Scientist: A tyrosine on an exposed strand stands out at this site on threonylcarbamoyl-AMP synthase from Dorcoceras hygrometricum, with helices on either side. We have a nanobody against it, numbered straight along the chain.

The target is: MEDYAQEAVKVVKVGKVITVPTDTLYGFACSMDAVHRIYEIKGRKYTSPLAICVGDVEDIQHFVVTDHLPNGLLNSLLPGPVTLVLRRGVSSILEKSLNSGLESIGVRVPDCNFIRLIARGSGSALALTSANLSGHTSSLDIKDFENLWKYCAYIYDGGVIPSDRAGSRVVDLTEP

The starting nanobody is: EVQLVESGGGLVQAGGSLRLSCVASGITDSGGNMAWYRQPPGNERDWVATIIGGLTSYADSVKGRFTVSRDNAKNTLYLQMNSLEPEDTATYYCWDAIHEIWGQGTLVTVSS

This is the structural model for those sequences.
Amino acid sequence: MEDYAQEAVKVVKVGKVITVPTDTLYGFACSMDAVHRIYEIKGRKYTSPLAICVGDVEDIQHFVVTDHLPNGLLNSLLPGPVTLVLRRGVSSILEKSLNSGLESIGVRVPDCNFIRLIARGSGSALALTSANLSGHTSSLDIKDFENLWKYCAYIYDGGVIPSDRAGSRVVDLTEP
Amino acid sequence: EVQLVESGGGLVQAGGSLRLSCVASGITDSGGNMAWYRQPPGNERDWVATIIGGLTSYADSVKGRFTVSRDNAKNTLYLQMNSLEPEDTATYYCWDAIHEIWGQGTLVTVSS
């Protein structure tokens, strides 16, 4: 696993998109400066929301506004199959084109060591979205999106993700 | 330096077979996305087949007739083309997605 993650980090750092399993669905992931490639694959407009994957819960504060949250709240929800919606803030280091025009962004720390290792190795966060065309059903098996394989530099096959985990739970934490 | 060199093209009768090779040098990652494209005379370059790790995917026009494979020990990508049709006439190019490089191409001519 760690060897594959180190290879994945190298691929992500040169601006390519990979397919990775998560604790919920298969995802397309890339570095923050390569997010345009995900939009090209998905057919999404820049204003369509993507999430970021952060490797460690304590690093979330570098990307989004968290100072209004009770102590311990983030660690009670993450890691896990949860997407936290938080305000970007004026001091965020996130790529401006990611969710352009939107004040908030989804944040994931998946309960999945592989993608977390890649996020850590990237030195920042990963742009992350489900591995499907925009508006189509999400993918639990790499075979569910065979028509999109050609757009990915690597595909990391973690097997079939259990069907009872069709997506992350969204929790809006933008307000005090 | 990453370099791709295709070979194996030529003239073949309809219904025949050819195997194309693409020798890669300077590539150290054995599971990355590599692909075959083809450019018919006077037309744009079209996707033919992709291999990523052990996974393969094909354009509808070649599915069941063409097989892409990779020999990691030789750093070589192959395209086995069976039941060739005149419409398969094209210059065939090897593509490495990670480094975004093309080979020089190898011409396949399928006579009726």
């Amino acid at each position: 696993m760690e060897d594959y993650a180190q290879e994945a980090v190298k691929v992500v750092k040169v601006g390519k998109v990979i397919t990775v399993p998560t604790d919920t669905l298969y995802g397309f992931a890339c570095s923050m400066d390569a997010v345009h490639r995900i939009y090209e694959i998905k057919g999404r407009k820049y204003t369509s929301p993507l999430a970021i994957c952060v490797g460690d819960v304590e690093d979330i504060q570098h990307f989004v506004v968290t100072d209004h949250l009770p102590n311990g709240l983030l660690n009670s929800l993450l890691p896990g199959p949860v997407t936290l919606v938080l305000r970007r803030g004026v001091s965020s280091i996130l790529e401006k084109s990611l969710n352009s025009g939107l004040e908030s962004i989804g944040v994931r720390v998946p309960d999945c060591n592989f993608i977390r290792l890649i996020a850590r190795g990237s030195g920042s966060a990963l742009a992350l979205t489900s591995a499907n065309l925009s508006g189509h059903t999400s993918s639990l098996d790499i075979k569910d999106f065979e028509n999109l394989w050609k757009y990915c530099a690597y595909i990391y096959d973690g097997g079939v993700i259990p069907s009872d985990r069709a997506g992350s739970r969204v929790v809006d934490l933008t307000e005090p | 330096e990453v370099q791709l060199v295709e070979s194996g093209g030529g003239l073949v009768q309809a219904g025949g077979s050819l195997r194309l090779s693409c020798v890669a040098s300077g590539i150290t990652d054995s599971g990355g996305n590599m692909a075959w494209y083809r450019q018919p005379p006077g037309n744009e370059r079209d996707w033919v087949a992709t291999i990523i790790g052990g996974l393969t995917s094909y354009a509808d026009s070649v599915k069941g007739r063409f097989t892409v494979s990779r020999d990691n020990a030789k750093n070589t990508l192959y395209l086995q083309m069976n039941s060739l049709e005149p419409e398969d006439t094209a210059t065939y190019y090897c593509w490495d997605a990670i480094h975004e490089i093309w080979g020089q191409g190898t011409l396949v001519t399928v006579s009726s």

How does it sit?

Colleague: Every structure here, and every gain, loss or tie, is calculated rather than measured. That tyrosine, the target's Tyr154, meets the nanobody's Asp29, Ile52 and Ile98. We judge each mutant against the template, the best design so far.

Scientist: What about Ser30 to Glu, Gly31 to Asn and Gly32 to Asp in CDR1, with Leu55 to Asp in CDR2?

Colleague: Predicted binding is sharply reduced, and no reliable pose emerges. Leu55 rests on the target's Ile142, Trp149 and Ile155, a greasy patch that probably suits a carboxylate poorly, though any of these swaps could contribute.

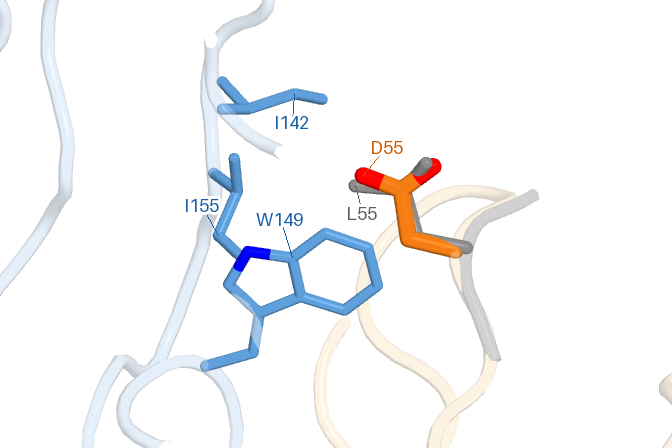
Leu55 to Asp, laid onto the earlier pose by the target's Ile142, Trp149 and Ile155, with the old side chain gray, the new orange and target residues blue. These views use one predicted model apiece and draw its polar contacts as dashes; the description keeps to bonds found in a majority of the models.

Scientist: And Ile52 to Val with Gly54 to Arg, both in CDR2?

Colleague: That mutant comes out ahead in the prediction and becomes the template. Val52 keeps isoleucine's contact with the target's Tyr154 and Ile155 but loses Trp149. Position 54 has no lasting contact before or after, so the contacts don't explain the gain.

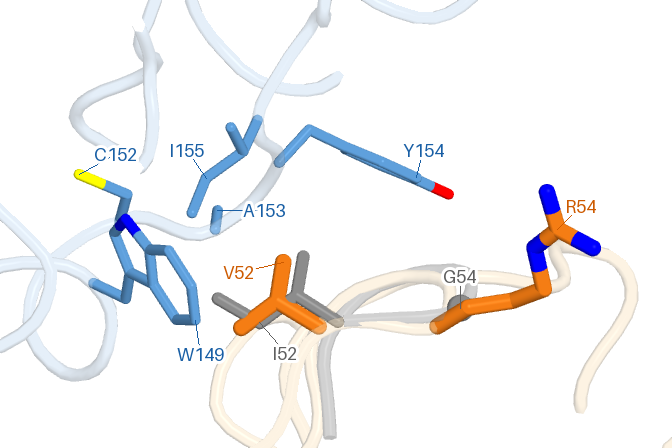
Ile52 to Val and Gly54 to Arg, with the target's Trp149, Tyr154 and Ile155.

Scientist: How does Thr50 to Ile, in CDR2, fare?

Colleague: It is predicted to be very harmful. Thr50 lies against the target's Lys150, whereas the mutant has no dependable placement. Losing the hydroxyl or adding bulk may be responsible.

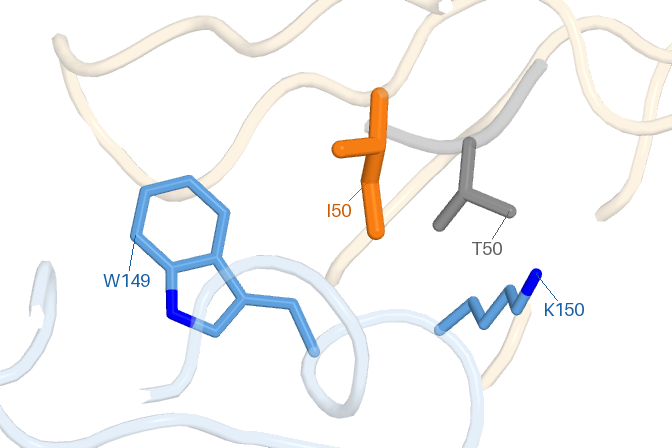
Thr50 to Ile, beside the target's Trp149 and Lys150.

Scientist: What does Gly32 to Val do by itself?

Colleague: It falls far behind in the prediction, with no convincing pose. Gly32 only grazes the target's Ala153 and Tyr154. Perhaps a side chain has no room there, or the loop needs glycine's backbone freedom.

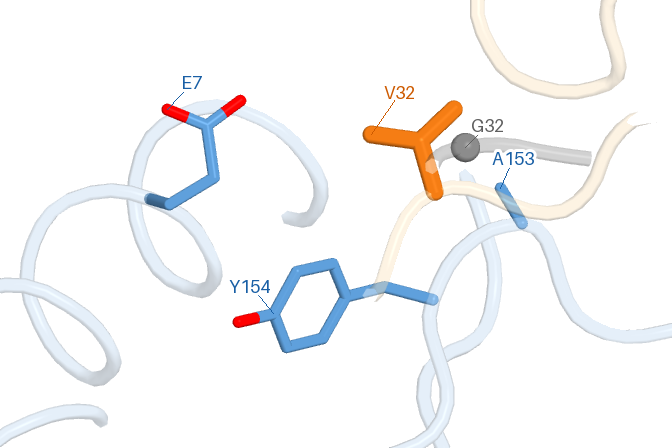
Gly32 to Val, near the target's Glu7, Ala153 and Tyr154.

Scientist: Suppose Gly32 to Val comes with Leu55 to Arg and, in CDR3, Ile98 to Tyr and His99 to Asp?

Colleague: Predicted binding is greatly reduced, and the nanobody shifts. Arg55 keeps the target's Ile142, trades Trp149 and Ile155 for Lys143, and forms salt bridges with Asp141 and Asp157. Tyr98 leaves the target's Tyr154 for Val11 and a backbone hydrogen bond to Lys16, while Val32 brushes Ile155 and Asp99 brushes Lys16.

The nanobody's Asn33, Thr50 and Val52 gain contact with the target's Trp149, but Asn33 loses its hydrogen bonds to the backbone of Lys150 and Ala153. The new salt bridges apparently cannot make up for the disrupted fit.

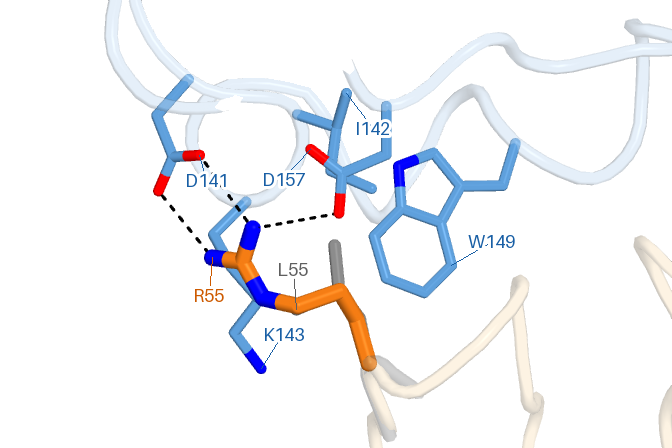
Leu55 to Arg, with the old binder laid onto the new pose, by the target's Asp141, Ile142, Lys143, Trp149 and Asp157.

Scientist: What about Thr50 to Val with Ile98 to Tyr?

Colleague: The pair is predicted to be very harmful, and the pose becomes uncertain. Valine is about threonine's size but lacks its hydroxyl, which may matter beside the target's Lys150. Equally, tyrosine may be too large where Ile98 meets the target's Tyr154.

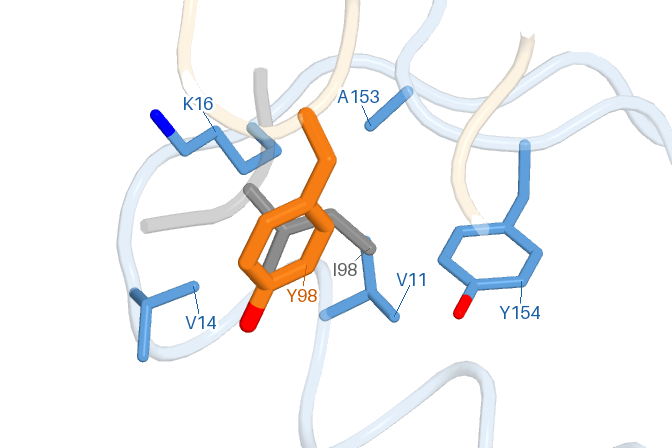
Ile98 to Tyr, among the target's Val11, Val14, Lys16, Ala153 and Tyr154.

Scientist: And Asp29 to Trp, Gly32 to Glu, Asn33 to Arg and Thr56 to Lys?

Colleague: These come out far behind in the prediction, without a trustworthy pose. In the template, Asp29 hydrogen-bonds to the target's Tyr154, Asn33 to the backbone of Lys150, Cys152 and Ala153, and Thr56 skims Trp149. All the new side chains are larger, so crowding is plausible.

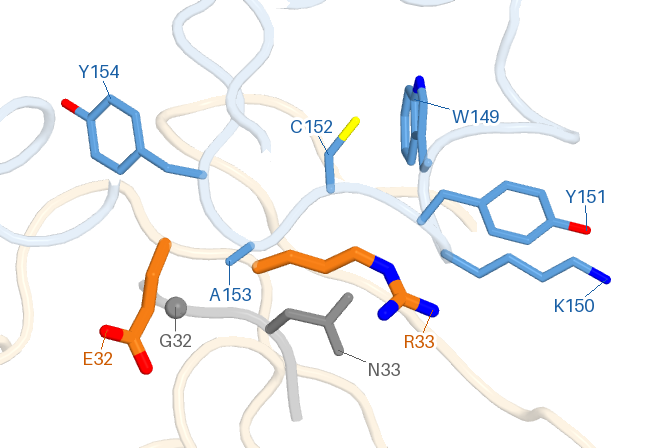
Asn33 to Arg and Gly32 to Glu, along the target's stretch from Trp149 to Tyr154.

Scientist: How about Gly32 to Val with Ile98 to Trp?

Colleague: Predicted binding is heavily reduced, and the mutant finds no settled position. Both swaps add bulk near the target's Tyr154, but Val32 does badly alone, so we learn little about tryptophan.

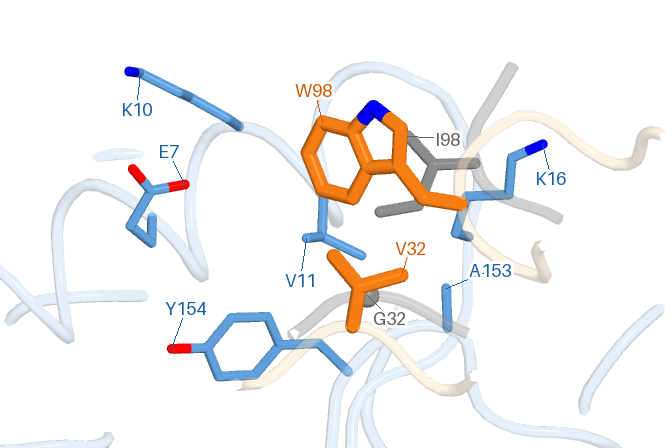
Ile98 to Trp and Gly32 to Val, near the target's Val11, Lys16, Ala153 and Tyr154.

Scientist: What happens with just Asn33 to Leu, in CDR1?

Colleague: The swap is predicted to be severely harmful, leaving no credible pose. Leucine is similar in size but has no amide to hydrogen-bond with the backbone of the target's Lys150 and Cys152. That suggests polar chemistry anchors this position.

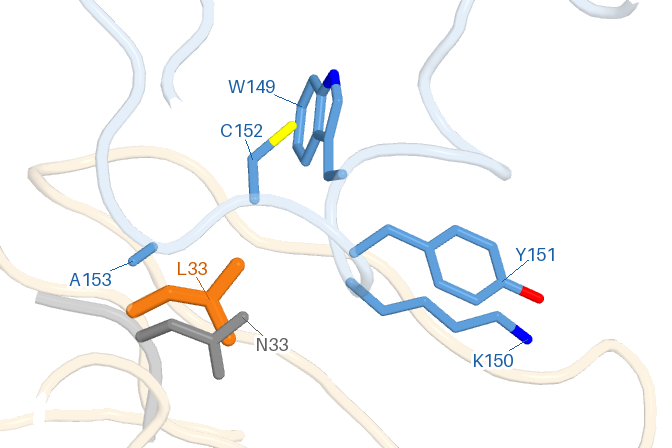
Asn33 to Leu, facing the target's Lys150, Cys152 and Ala153.

Scientist: And Ser30 to Pro with Leu55 to Asn?

Colleague: That mutant lands far behind in the prediction and cannot be placed reliably. The template's Ser30 has a backbone hydrogen bond to the target's Tyr154, which proline could disturb. Asparagine also brings a polar group to the nonpolar patch around the target's Trp149. Either could be costly.

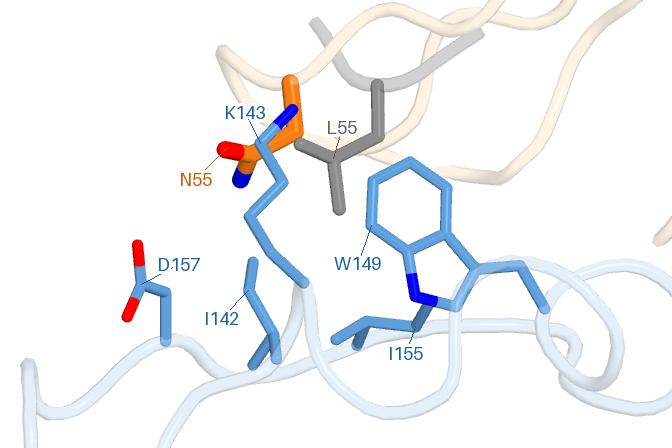
Leu55 to Asn, by the target's Ile142, Trp149 and Ile155.

Scientist: What about Glu100 to Trp, in CDR3?

Colleague: Predicted binding is steeply reduced, with no clear pose. Glu100 forms salt bridges with the target's Lys16 and Arg37. A bulky, neutral ring cannot pair with those charges, which is the likely reason.

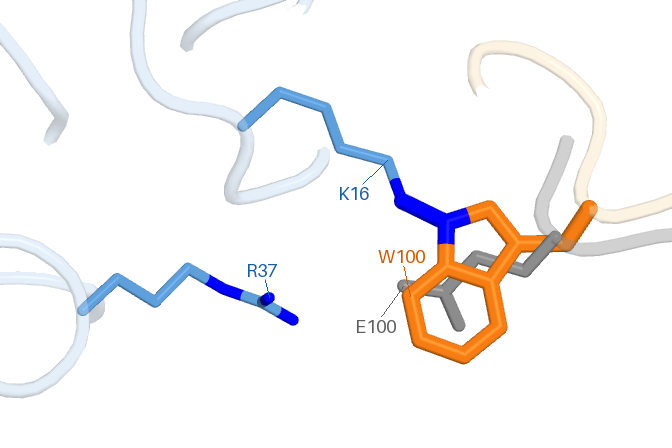
Glu100 to Trp, next to the target's Lys16 and Arg37.

Scientist: How does Gly31 to Arg turn out?

Colleague: Predicted binding is improved, and this becomes the template. Glycine only brushes the target's Tyr154, whereas arginine lies against Tyr4 and Tyr154 and forms a salt bridge with Glu7. The nanobody's Ile98 also gains the target's Val11. A long, positive side chain seems to suit this aromatic and acidic corner.

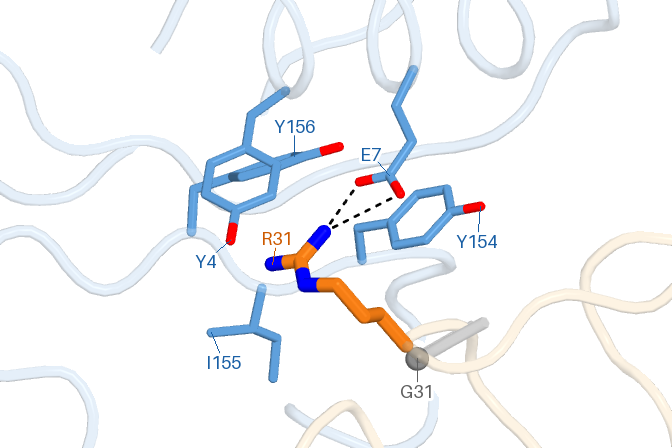
Gly31 to Arg, with the target's Tyr4, Glu7 and Tyr154.

Scientist: What of Arg31 to Met, Asn33 to Leu, Leu55 to Val and Glu100 to Asp?

Colleague: Together they are predicted to be very harmful, and the pose is unresolved. Methionine cannot form a salt bridge with the target's Glu7, and the side chains at 55 and 100 get shorter. But Leu33 alone causes a large loss, so the others can't be judged here.

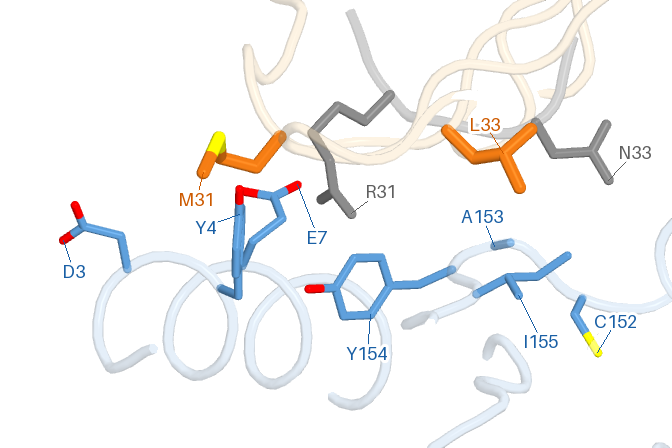
Asn33 to Leu and Arg31 to Met, near the target's Tyr4, Glu7, Cys152, Ala153 and Tyr154.

Scientist: And Arg31 to Asp with Leu55 to Arg?

Colleague: The pair comes out far behind in the prediction, lacking any firm pose. Aspartate may repel the target's Glu7, which Arg31 attracts, and arginine puts a charge where Leu55 covers nonpolar surface. Their shares can't be separated.

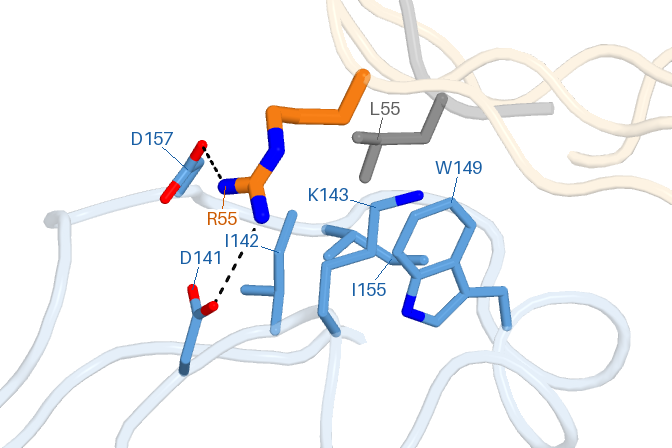
Leu55 to Arg, by the target's Asp141, Ile142, Trp149, Ile155 and Asp157.

Scientist: What about Thr28 to Ile, Asp29 to Ser, His99 to Asn and Glu100 to Asp?

Colleague: The set is predicted to be helpful and is carried forward. Ser29 gives up aspartate's contact with the target's Tyr154, but also removes a negative charge close to Glu7, which may help. Asp100 keeps the salt bridge to the target's Lys16 and loses Arg37. Positions 28 and 99 make no lasting contact either way.

Meanwhile, Ala97 gains the target's Ala153, and Arg31 and Ile98 lose Tyr154. No single swap can take the credit.

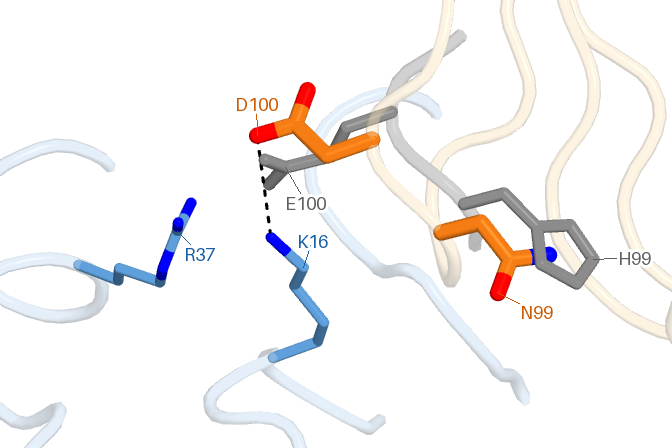
Glu100 to Asp and His99 to Asn, with the target's Lys16 and Arg37.

Scientist: Which design is best overall?

Colleague: That one, far ahead of the start in predicted binding and with a confidently modelled interface. It carries Ile28, Ser29, Arg31, Val52, Arg54, Asn99 and Asp100.

Its sequence is: EVQLVESGGGLVQAGGSLRLSCVASGIISSRGNMAWYRQPPGNERDWVATIVGRLTSYADSVKGRFTVSRDNAKNTLYLQMNSLEPEDTATYYCWDAINDIWGQGTLVTVSS

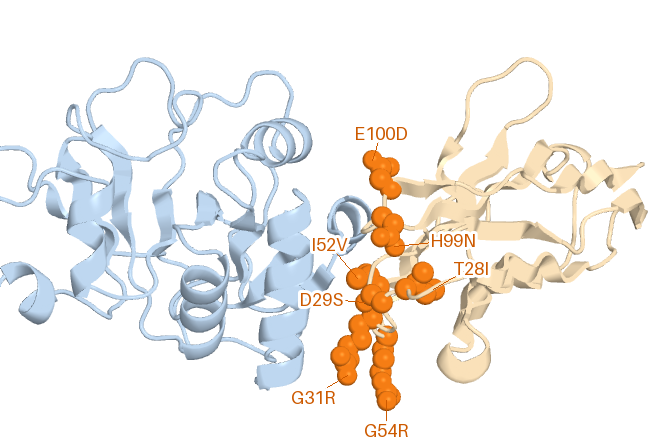
The final complex, with the target pale blue, the binder pale orange and side chains that differ from the start as orange spheres.

Scientist: So what does this target want from a binder?

Colleague: The predictions favor Asn33 against the target's backbone from Lys150 to Ala153, with Trp47 and Thr50 beside Lys150. They favor compact nonpolar side chains nearby: Val52 on the target's Tyr154 and Ile155, Leu55 on Ile142, Trp149 and Ile155, and Ala97 and Ile98 on Ala153 and Val11. At the edges, they favor opposite charges, with Arg31 meeting the target's Glu7 and an acid at 100 meeting Lys16.

They argue against replacing Gly32, making 33 or 50 nonpolar, or putting a bulky neutral residue at 100. Polar or charged residues at 55 and aromatics at 98 also look unfavorable, although that evidence comes only from combined swaps.